# Minibinder variants against a Gryllotalpicola GH26 protein

The target is a GH26 domain-containing protein from Gryllotalpicola.

Target sequence: MAETPPIDAHATVFEIGGIEVLAGHNVAGVPFLTLARQIRDAHEAGIPIVLHWSSVNPLTHGDAGHNTAPMSVASVLPGGDNHEKYVRWLDHVAMFIEQLTDASGQPIPLVFDLFHEHAGDRFWWTVGGEHPCATPEEFDALGRFTVEYLSGLSGLRTVVYRVES

Starting binder: MSRITAEEVEAMSDAELFQIGLGIMAYRPEATEADFERFKAESRDASPEERRRLRRRFFARIFEIDQQ

The predicted pose of the binder on its target:
Amino acid sequence: MAETPPIDAHATVFEIGGIEVLAGHNVAGVPFLTLARQIRDAHEAGIPIVLHWSSVNPLTHGDAGHNTAPMSVASVLPGGDNHEKYVRWLDHVAMFIEQLTDASGQPIPLVFDLFHEHAGDRFWWTVGGEHPCATPEEFDALGRFTVEYLSGLSGLRTVVYRVES
Amino acid sequence: MSRITAEEVEAMSDAELFQIGLGIMAYRPEATEADFERFKAESRDASPEERRRLRRRFFARIFEIDQQ
């Protein structure tokens, strides 16, 4: 059977924020075991998978609902005071993604849409708003480091990364 | 609570191990930190199959810690 061209297929966005701090549920209250099952079910149904990571702020230790502070991005870049914590957070993210396999044990293809809404003012990686958390140069460095780190992990080779602008 | 045997751990799916392990790591961060750092160091350049084996071994070890 020839592959059918996409006909208005809509990806489903799944939120993994909270995994970085080992929460039992994502920021929307969904347990991670349930989230993994939802991702597998969507994949079996032929629905493309997109991940969002509404990470808590590593500098302020992540007050829910308000997640910005000056110097947040600078603090996680190489040389920053929170760099090692940020790398550990990426390791937690990677562990969750690596266990997303189909019934035959194959990695589920997904797009990791990193640092969503960075032009807004809701997240610690934002370049927008009255008190930006990053310069454009710092945001670019954050994106490069994060993609390079995760894509360098052999268990994540099927992940496609996207940094929206 | 009854101990979870090595045979029972081997029968668990990766998702089940992850969910239980996540809870233990969150509840006892001081008791699991060294094992997590070792897992991270050992798996850094490992093949995907080796990373899976190391991850499952890591979770089995922290289950033992939690049962003590």
């Amino acid at each position: 059977m020839a592959e059918t061209p996409p006909i208005d297929a809509h990806a489903t966005v799944f939120e993994i924020g909270g995994i970085e701090v080992l929460a039992g549920h994502n920021v929307a209250g969904v347990p991670f075991l349930t989230l993994a099952r939802q991702i597998r079910d969507a994949h079996e149904a032929g629905i493309p998978i997109v991940l969002h990571w509404s990470s808590v702020n590593p500098l302020t230790h992540g007050d829910a609902g308000h997640n910005t502070a000056p110097m947040s991005v600078a603090s996680v870049l190489p040389g920053g005071d929170n760099h090692e914590k940020y790398v550990r957070w990426l390791d937690h993210v990677a562990m969750f993604i690596e266990q997303l396999t189909d019934a035959s044990g194959q990695p589920i293809p997904l797009v990791f849409d990193l640092f969503h809404e960075h032009a807004g003012d809701r997240f610690w990686w934002t370049v927008g708003g009255e008190h930006p958390c990053a310069t454009p140069e710092e945001f670019d460095a954050l994106g490069r480091f994060t993609v390079e780190y995760l894509s360098g992990l052999s268990g994540l080779r099927t992940v496609v990364y996207r940094v929206e602008s | 609570m009854s101990r979870i045997t090595a045979e029972e751990v081997e029968a668990m799916s990766d998702a089940e191990l992850f969910q239980i392990g996540l809870g233990i790591m969150a509840y006892r961060p001081e008791a699991t930190e060294a094992d997590f750092e070792r897992f991270k160091a050992e798996s850094r350049d490992a093949s995907p199959e080796e990373r899976r084996r190391l991850r499952r071994r890591f979770f089995a070890r922290i289950f033992e810690i939690d049962q003590q």

Every structure and binding outcome here comes from computation, not measurement.

## Tyrosine in place of Arg51

With tyrosine in place of binder Arg51, predicted binding moves downward. The arginine, on helix 4, forms a salt bridge with target Glu98 and rests against target Ser154. Tyrosine still reaches Glu98 but cannot pair with its charge, which probably explains the loss. The starting binder remains the working design.

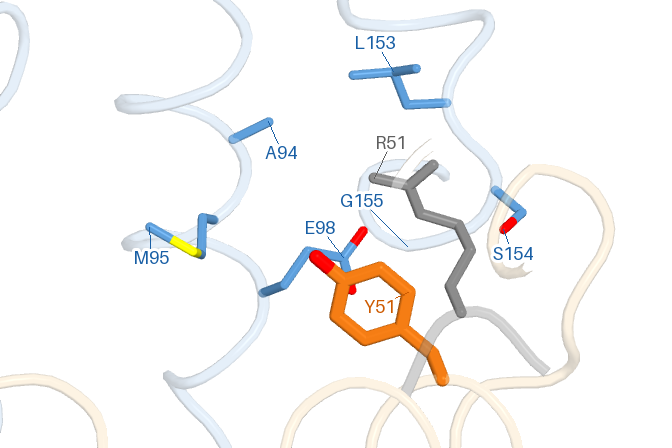
Tyrosine (orange) in place of binder Arg51 (gray), with target residues in blue, including Met95, Glu98 and Ser154. These views use one predicted model apiece and draw its polar contacts as dashes; the text counts only contacts that most of the models share.

## Asparagine in place of Phe18

Engineered into helix 2 of the working design, asparagine in place of Phe18 roughly preserves predicted binding. The ring lies against target Met95, Phe96 and Gln99. Asparagine keeps the Gln99 contact and hydrogen-bonds to the Met95 backbone, while binder Arg55 and Phe58 settle against Met95, perhaps compensating for the missing ring. The mutation is not kept.

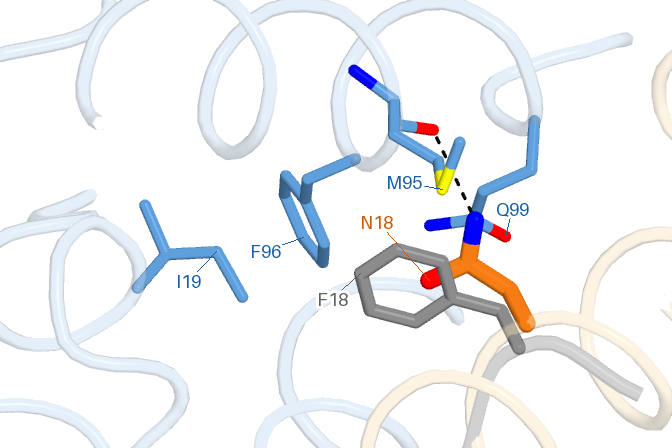
Asparagine in place of binder Phe18, with target Ile19, Met95, Phe96 and Gln99.

## Isoleucine in place of Ala46

Incorporating isoleucine in place of binder Ala46 is predicted to reduce affinity sharply. This loop alanine hydrogen-bonds through its backbone to target Ser154. The variant cannot be placed reliably on the target, so its contacts are unknown, though the loop may have no room for a bulky side chain. Alanine stays.

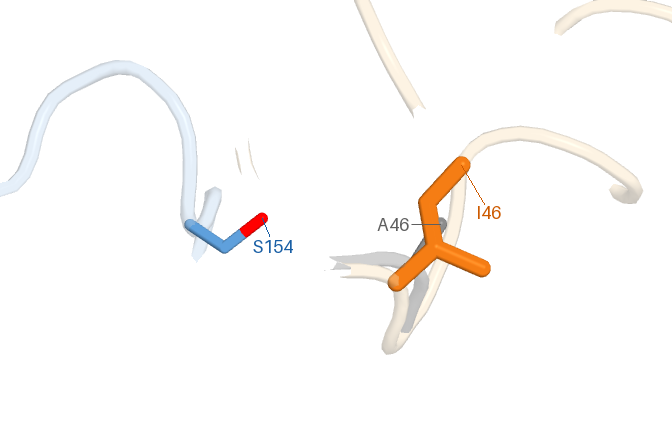
Isoleucine in place of binder Ala46, overlaid on the earlier design's pose near target Ser154.

## Phenylalanine in place of Arg51

For phenylalanine in place of binder Arg51, the direction of predicted binding is downward. The ring meets target Glu98 and Gly155, but the salt bridge to Glu98 is gone. Both aromatic replacements fall short, suggesting that packing cannot stand in for positive charge here. Arginine stays.

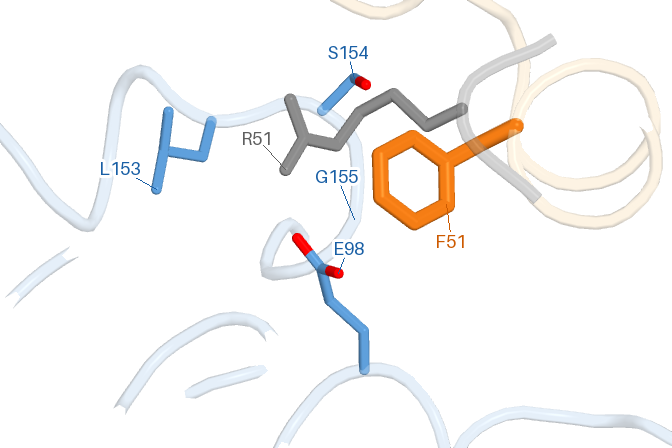
Phenylalanine in place of binder Arg51, with target Glu98, Leu153, Ser154 and Gly155.

## Asparagine in place of Phe59

Built into helix 4 of the working design, asparagine in place of Phe59 loosens modelled binding. Phenylalanine rests on target Met95, whose flexible, sulfur-containing side chain suits an aromatic partner. The shorter, polar asparagine makes no lasting target contact and is set aside.

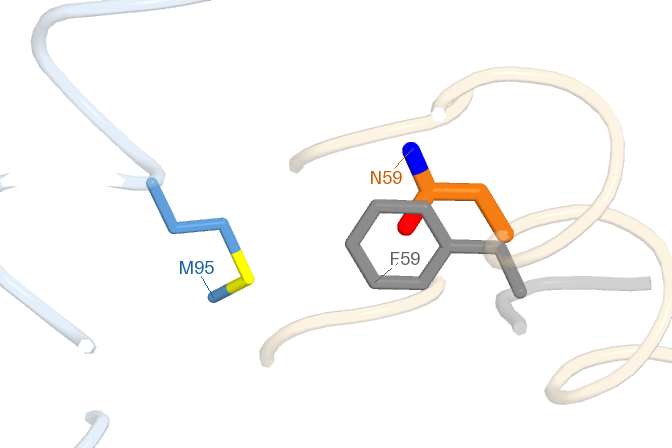
Asparagine in place of binder Phe59, with target Met95.

## Asparagine in place of Lys40

Incorporating asparagine in place of binder Lys40 is expected to leave affinity about the same. This helix 3 position still touches target Asp91 but loses its salt bridge to it. A new hydrogen bond from binder Arg44 to target Tyr149 may offset the loss. Lysine is retained.

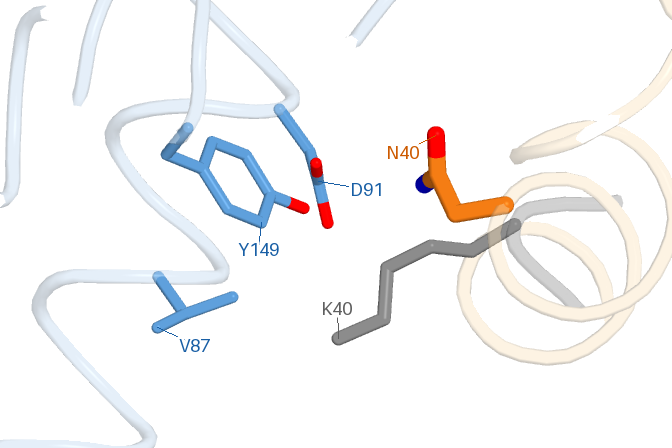
Asparagine in place of binder Lys40, with target Val87, Asp91 and Tyr149.

## Leucine in place of Ala46

With leucine in place of binder Ala46, predicted binding moves steeply downward. Where alanine's backbone bonds to target Ser154, this variant gives no trustworthy bound arrangement to inspect. Leucine and isoleucine branch differently yet fare alike, so size is the likelier problem. The mutation is dropped.

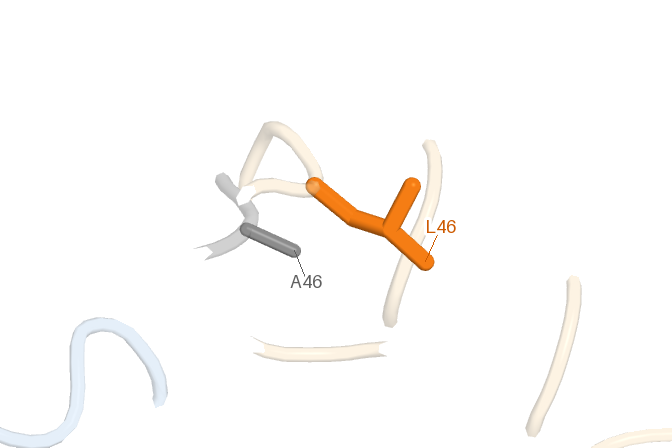
Leucine in place of binder Ala46, overlaid on the earlier design's pose, with no target residue near enough to draw.

## Isoleucine in place of Phe59

Engineered into the working design, isoleucine in place of Phe59 weakens predicted binding. Like asparagine, it loses the contact with target Met95. Hydrophobicity alone therefore seems insufficient, and the ring's reach or flat face probably matters. Phenylalanine stays.

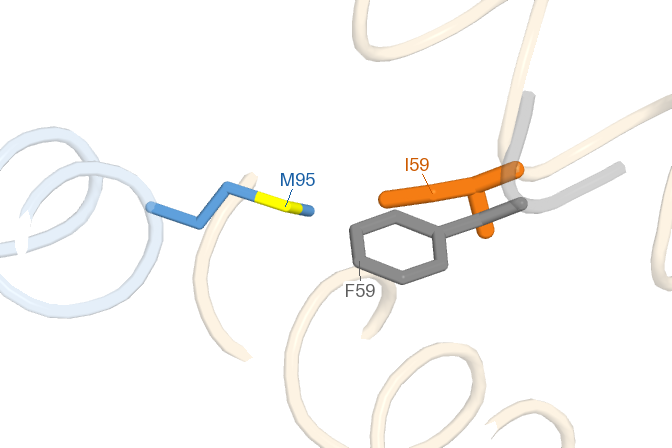
Isoleucine in place of binder Phe59, with target Met95.

## Tyrosine in place of Phe39

Incorporating tyrosine in place of binder Phe39 is predicted to boost affinity. The helix 3 phenylalanine has no consistent target contact, whereas tyrosine leans on target Met95. Elsewhere, binder Gln19 gains hydrogen bonds to the backbone of target Gly24 and Phe32, and binder Glu16 meets target Leu33, although binder Ala46 loses its bond to target Ser154. The benefit may thus come partly from a small resettling of the interface. Tyr39 joins the working design.

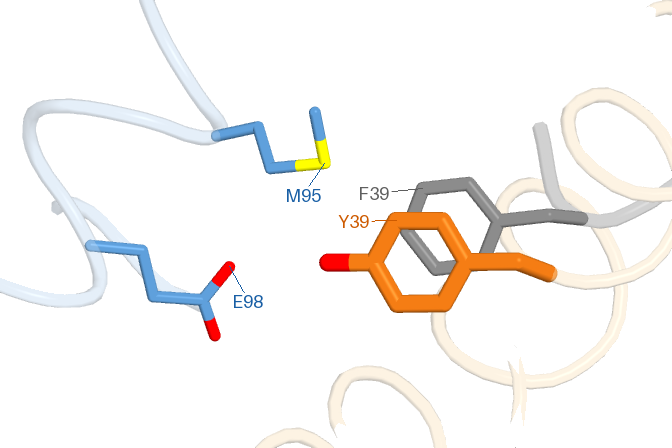
Tyrosine in place of binder Phe39, with target Met95 and Glu98.

## Alanine in place of Ser43

For alanine in place of binder Ser43, predicted binding shows no clear shift. Either residue at this helix 3 position only grazes target Ser154, so the hydroxyl appears dispensable. The backbone bond from binder Ala46 to Ser154 returns without evident benefit. Serine is retained.

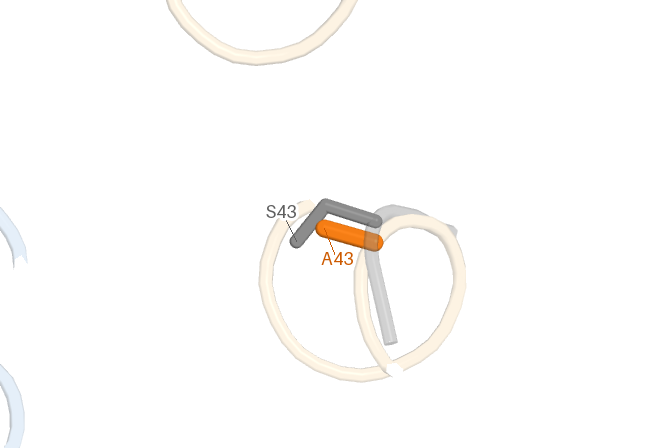
Alanine in place of binder Ser43, with no target residue close enough to show.

## Leucine in place of Gln19

Introduced into helix 2 of the working design, leucine in place of Gln19 loosens predicted binding. Glutamine hydrogen-bonds to the backbone of target Gly24, Phe32 and Leu33 and also lies against Leu33. Leucine keeps only the packing, since its side chain cannot form hydrogen bonds. This stretch of target backbone appears to favor a polar partner, and glutamine stays.

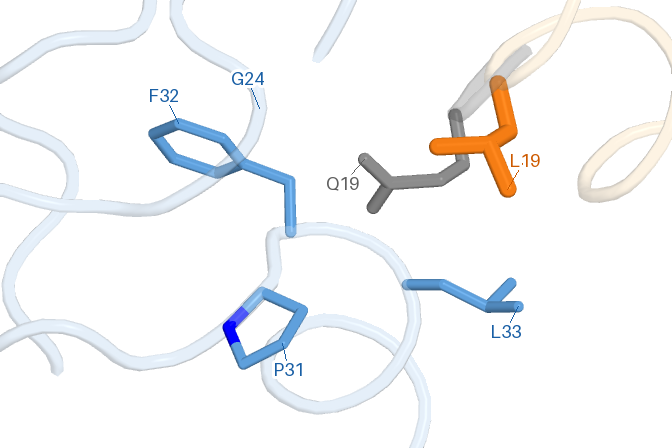
Leucine in place of binder Gln19, with target Gly24, Pro31, Phe32 and Leu33.

## Tryptophan in place of Pro48

Incorporating tryptophan in place of binder Pro48 raises the computed affinity. In the working design, this helix 4 proline has no stable hold on the target. Tryptophan spreads across target Thr101, Pro107 and Gly155 and hydrogen-bonds to the backbone of target Glu98. Its indole offers both a broad surface and an NH donor, a combination that likely suits this patch. Trp48 is carried forward with Tyr39.

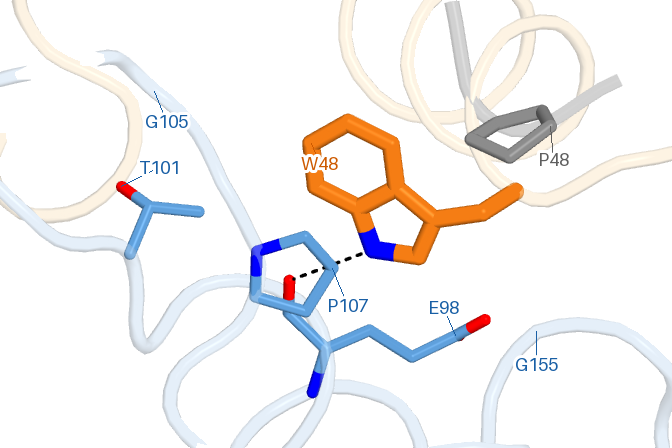
Tryptophan in place of binder Pro48, with target Glu98, Thr101, Pro107 and Gly155.

## Histidine in place of Phe36

With histidine in place of binder Phe36, predicted binding moves sharply downward. From helix 3, phenylalanine spans target Asp91, His92 and Met95, while histidine retains only Met95. The smaller, more polar ring seems unable to cover this face of the target helix. Phenylalanine stays.

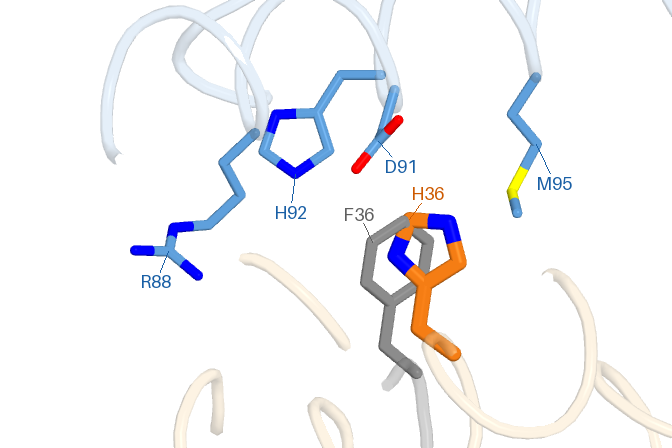
Histidine in place of binder Phe36, with target Arg88, Asp91, His92 and Met95.

## Threonine in place of Ser2

Engineered into the working design, threonine in place of Ser2 leaves modelled binding essentially intact. The position lies in the binder's opening loop, and neither residue engages the target steadily, so the added methyl group probably has little to act on. It is not adopted.

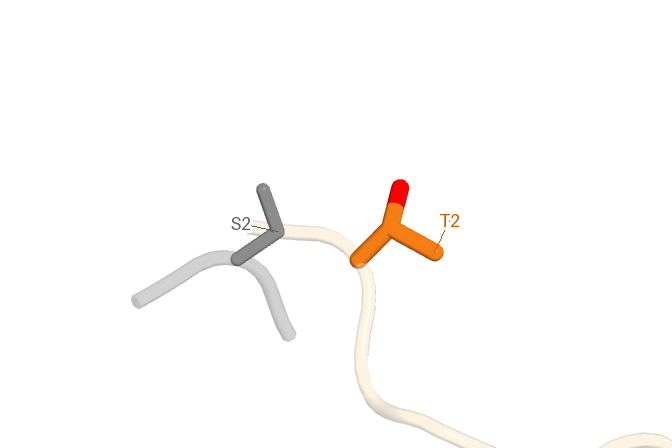
Threonine in place of binder Ser2, with the old binder overlaid on the new pose and no target residue near enough to draw.

## Aspartate in place of Tyr39

Incorporating aspartate in place of binder Tyr39 is expected to reduce affinity greatly. Tyrosine now only brushes target Met95 and Glu98, and aspartate holds on to neither, so lost contacts hardly explain so large a drop. Aspartate may repel Glu98, or the binder may need a ring here to support its own fold. Tyrosine stays.

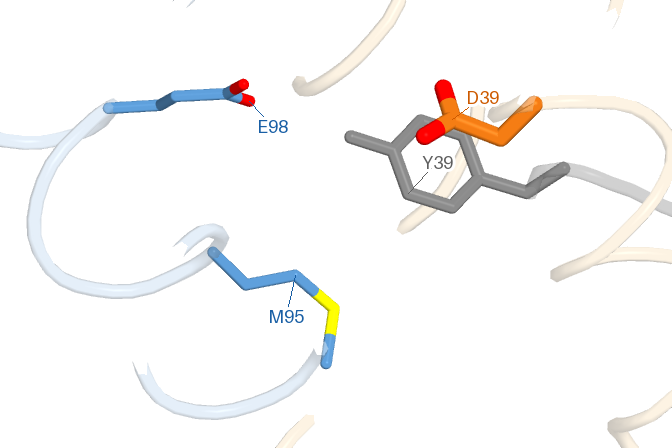
Aspartate in place of binder Tyr39, with target Met95 and Glu98.

## Glycine in place of Asp45

For glycine in place of binder Asp45, the direction of predicted binding is upward. The loop aspartate skims target Ser154 and glycine makes no persistent contact, so the effect looks indirect. Binder Lys40 gains a hydrogen bond to target Tyr149, and binder Arg51 gains one to the backbone of target Leu153. Glycine's conformational freedom may let the flanking helices sit more favorably.

There are apparent costs: Lys40 approaches the like charge of target Arg88, binder Phe36 leaves target His92, and binder Trp48 leaves target Gly155. Gly45 enters the working design alongside Tyr39 and Trp48.

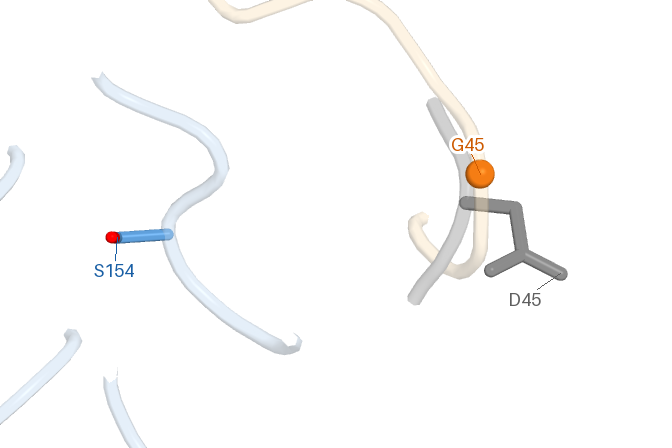
Glycine in place of binder Asp45, with target Ser154.

## Histidine in place of Phe36, with Gly45 present

Built into the updated working design, histidine in place of Phe36 greatly loosens predicted binding. Phenylalanine here covers target Arg88, Asp91 and Met95, and histidine again keeps only Met95. Binder Glu37 also loses its salt bridge to Arg88, and binder Lys40 its bond to target Tyr149. The repeated result suggests a need for a nonpolar ring, and phenylalanine stays.

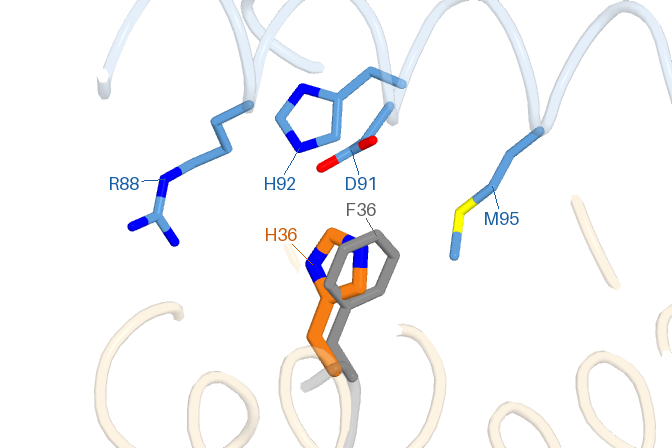
Histidine in place of binder Phe36, shown among target Arg88, Asp91, His92 and Met95.

## Glycine in place of Arg3

Incorporating glycine in place of binder Arg3 is not predicted to alter affinity appreciably. Neither residue in this opening loop maintains a target contact, and the rest of the interface is unchanged. Arginine is retained.

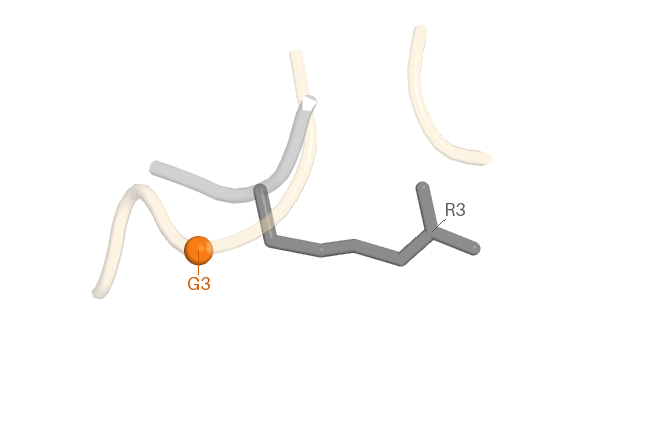
Glycine in place of binder Arg3, with no target residue close enough to show.

## Leucine in place of Glu33

With leucine in place of binder Glu33, predicted binding stays about level. The helix 3 glutamate forms a salt bridge with target Arg88, which leucine scarcely reaches. Binder Glu37 and Phe36 also lose hold of Arg88, but binder Lys40 is relieved of that nearby positive charge and Phe36 regains target His92. These changes may cancel, or the bridges may simply contribute little. The mutation is not kept.

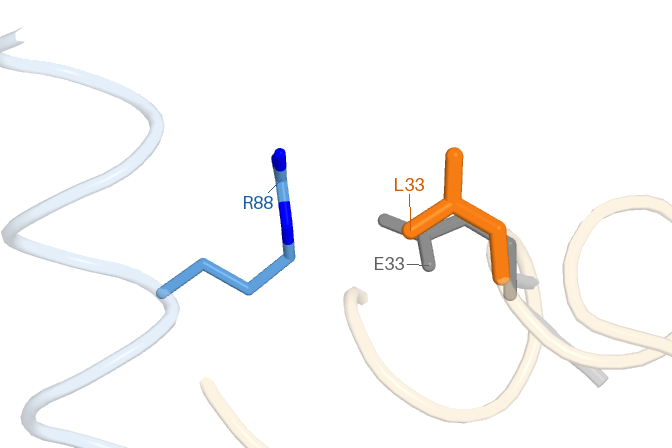
Leucine in place of binder Glu33, with target Arg88.

## The final design

The best design carries tyrosine in place of Phe39, glycine in place of Asp45 and tryptophan in place of Pro48. It is predicted to bind far better than the starting binder, and its interface is modelled with confidence.

Final sequence: MSRITAEEVEAMSDAELFQIGLGIMAYRPEATEADFERYKAESRGASWEERRRLRRRFFARIFEIDQQ

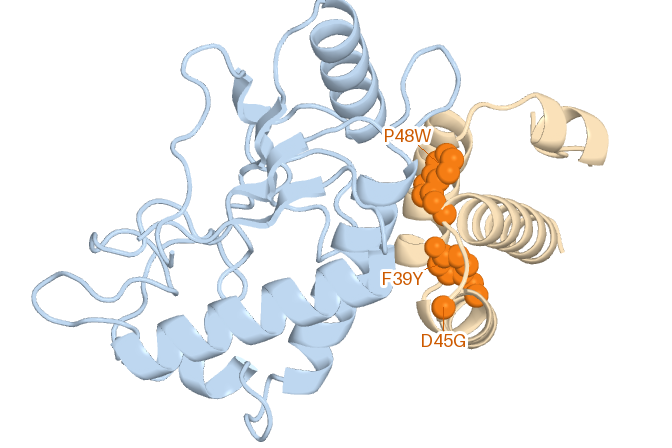
The whole final complex, with the target pale blue, the binder pale orange and the side chains that differ from the start as orange spheres.

## What this target wants from a binder

The predictions favor aromatic rings around target Met95: phenylalanine at binder positions 36 and 59, and tyrosine at 39. Binder Phe18 belongs to the same cluster but tolerates asparagine. Tryptophan at binder position 48 extends the interface to target Thr101 and Pro107. Binder Leu22, Met25 and Ala26 cover a hydrophobic patch around the target's own Leu22, though no variant tests them.

Among polar residues, the predictions favor glutamine at binder position 19, for the target backbone near Leu33, and arginine at binder position 51, for target Glu98. The salt bridges to target Arg88 and Asp91 appear more negotiable. In the binder loop beside target Ser154, small residues fare best, with glycine at 45 and alanine at 46.

For predicted affinity, the binder changes most worth avoiding are bulky aliphatic side chains at 46, histidine at 36 and aspartate at 39. Losing the ring at 59, the amide at 19 or the charge at 51 carries a smaller but clear predicted cost.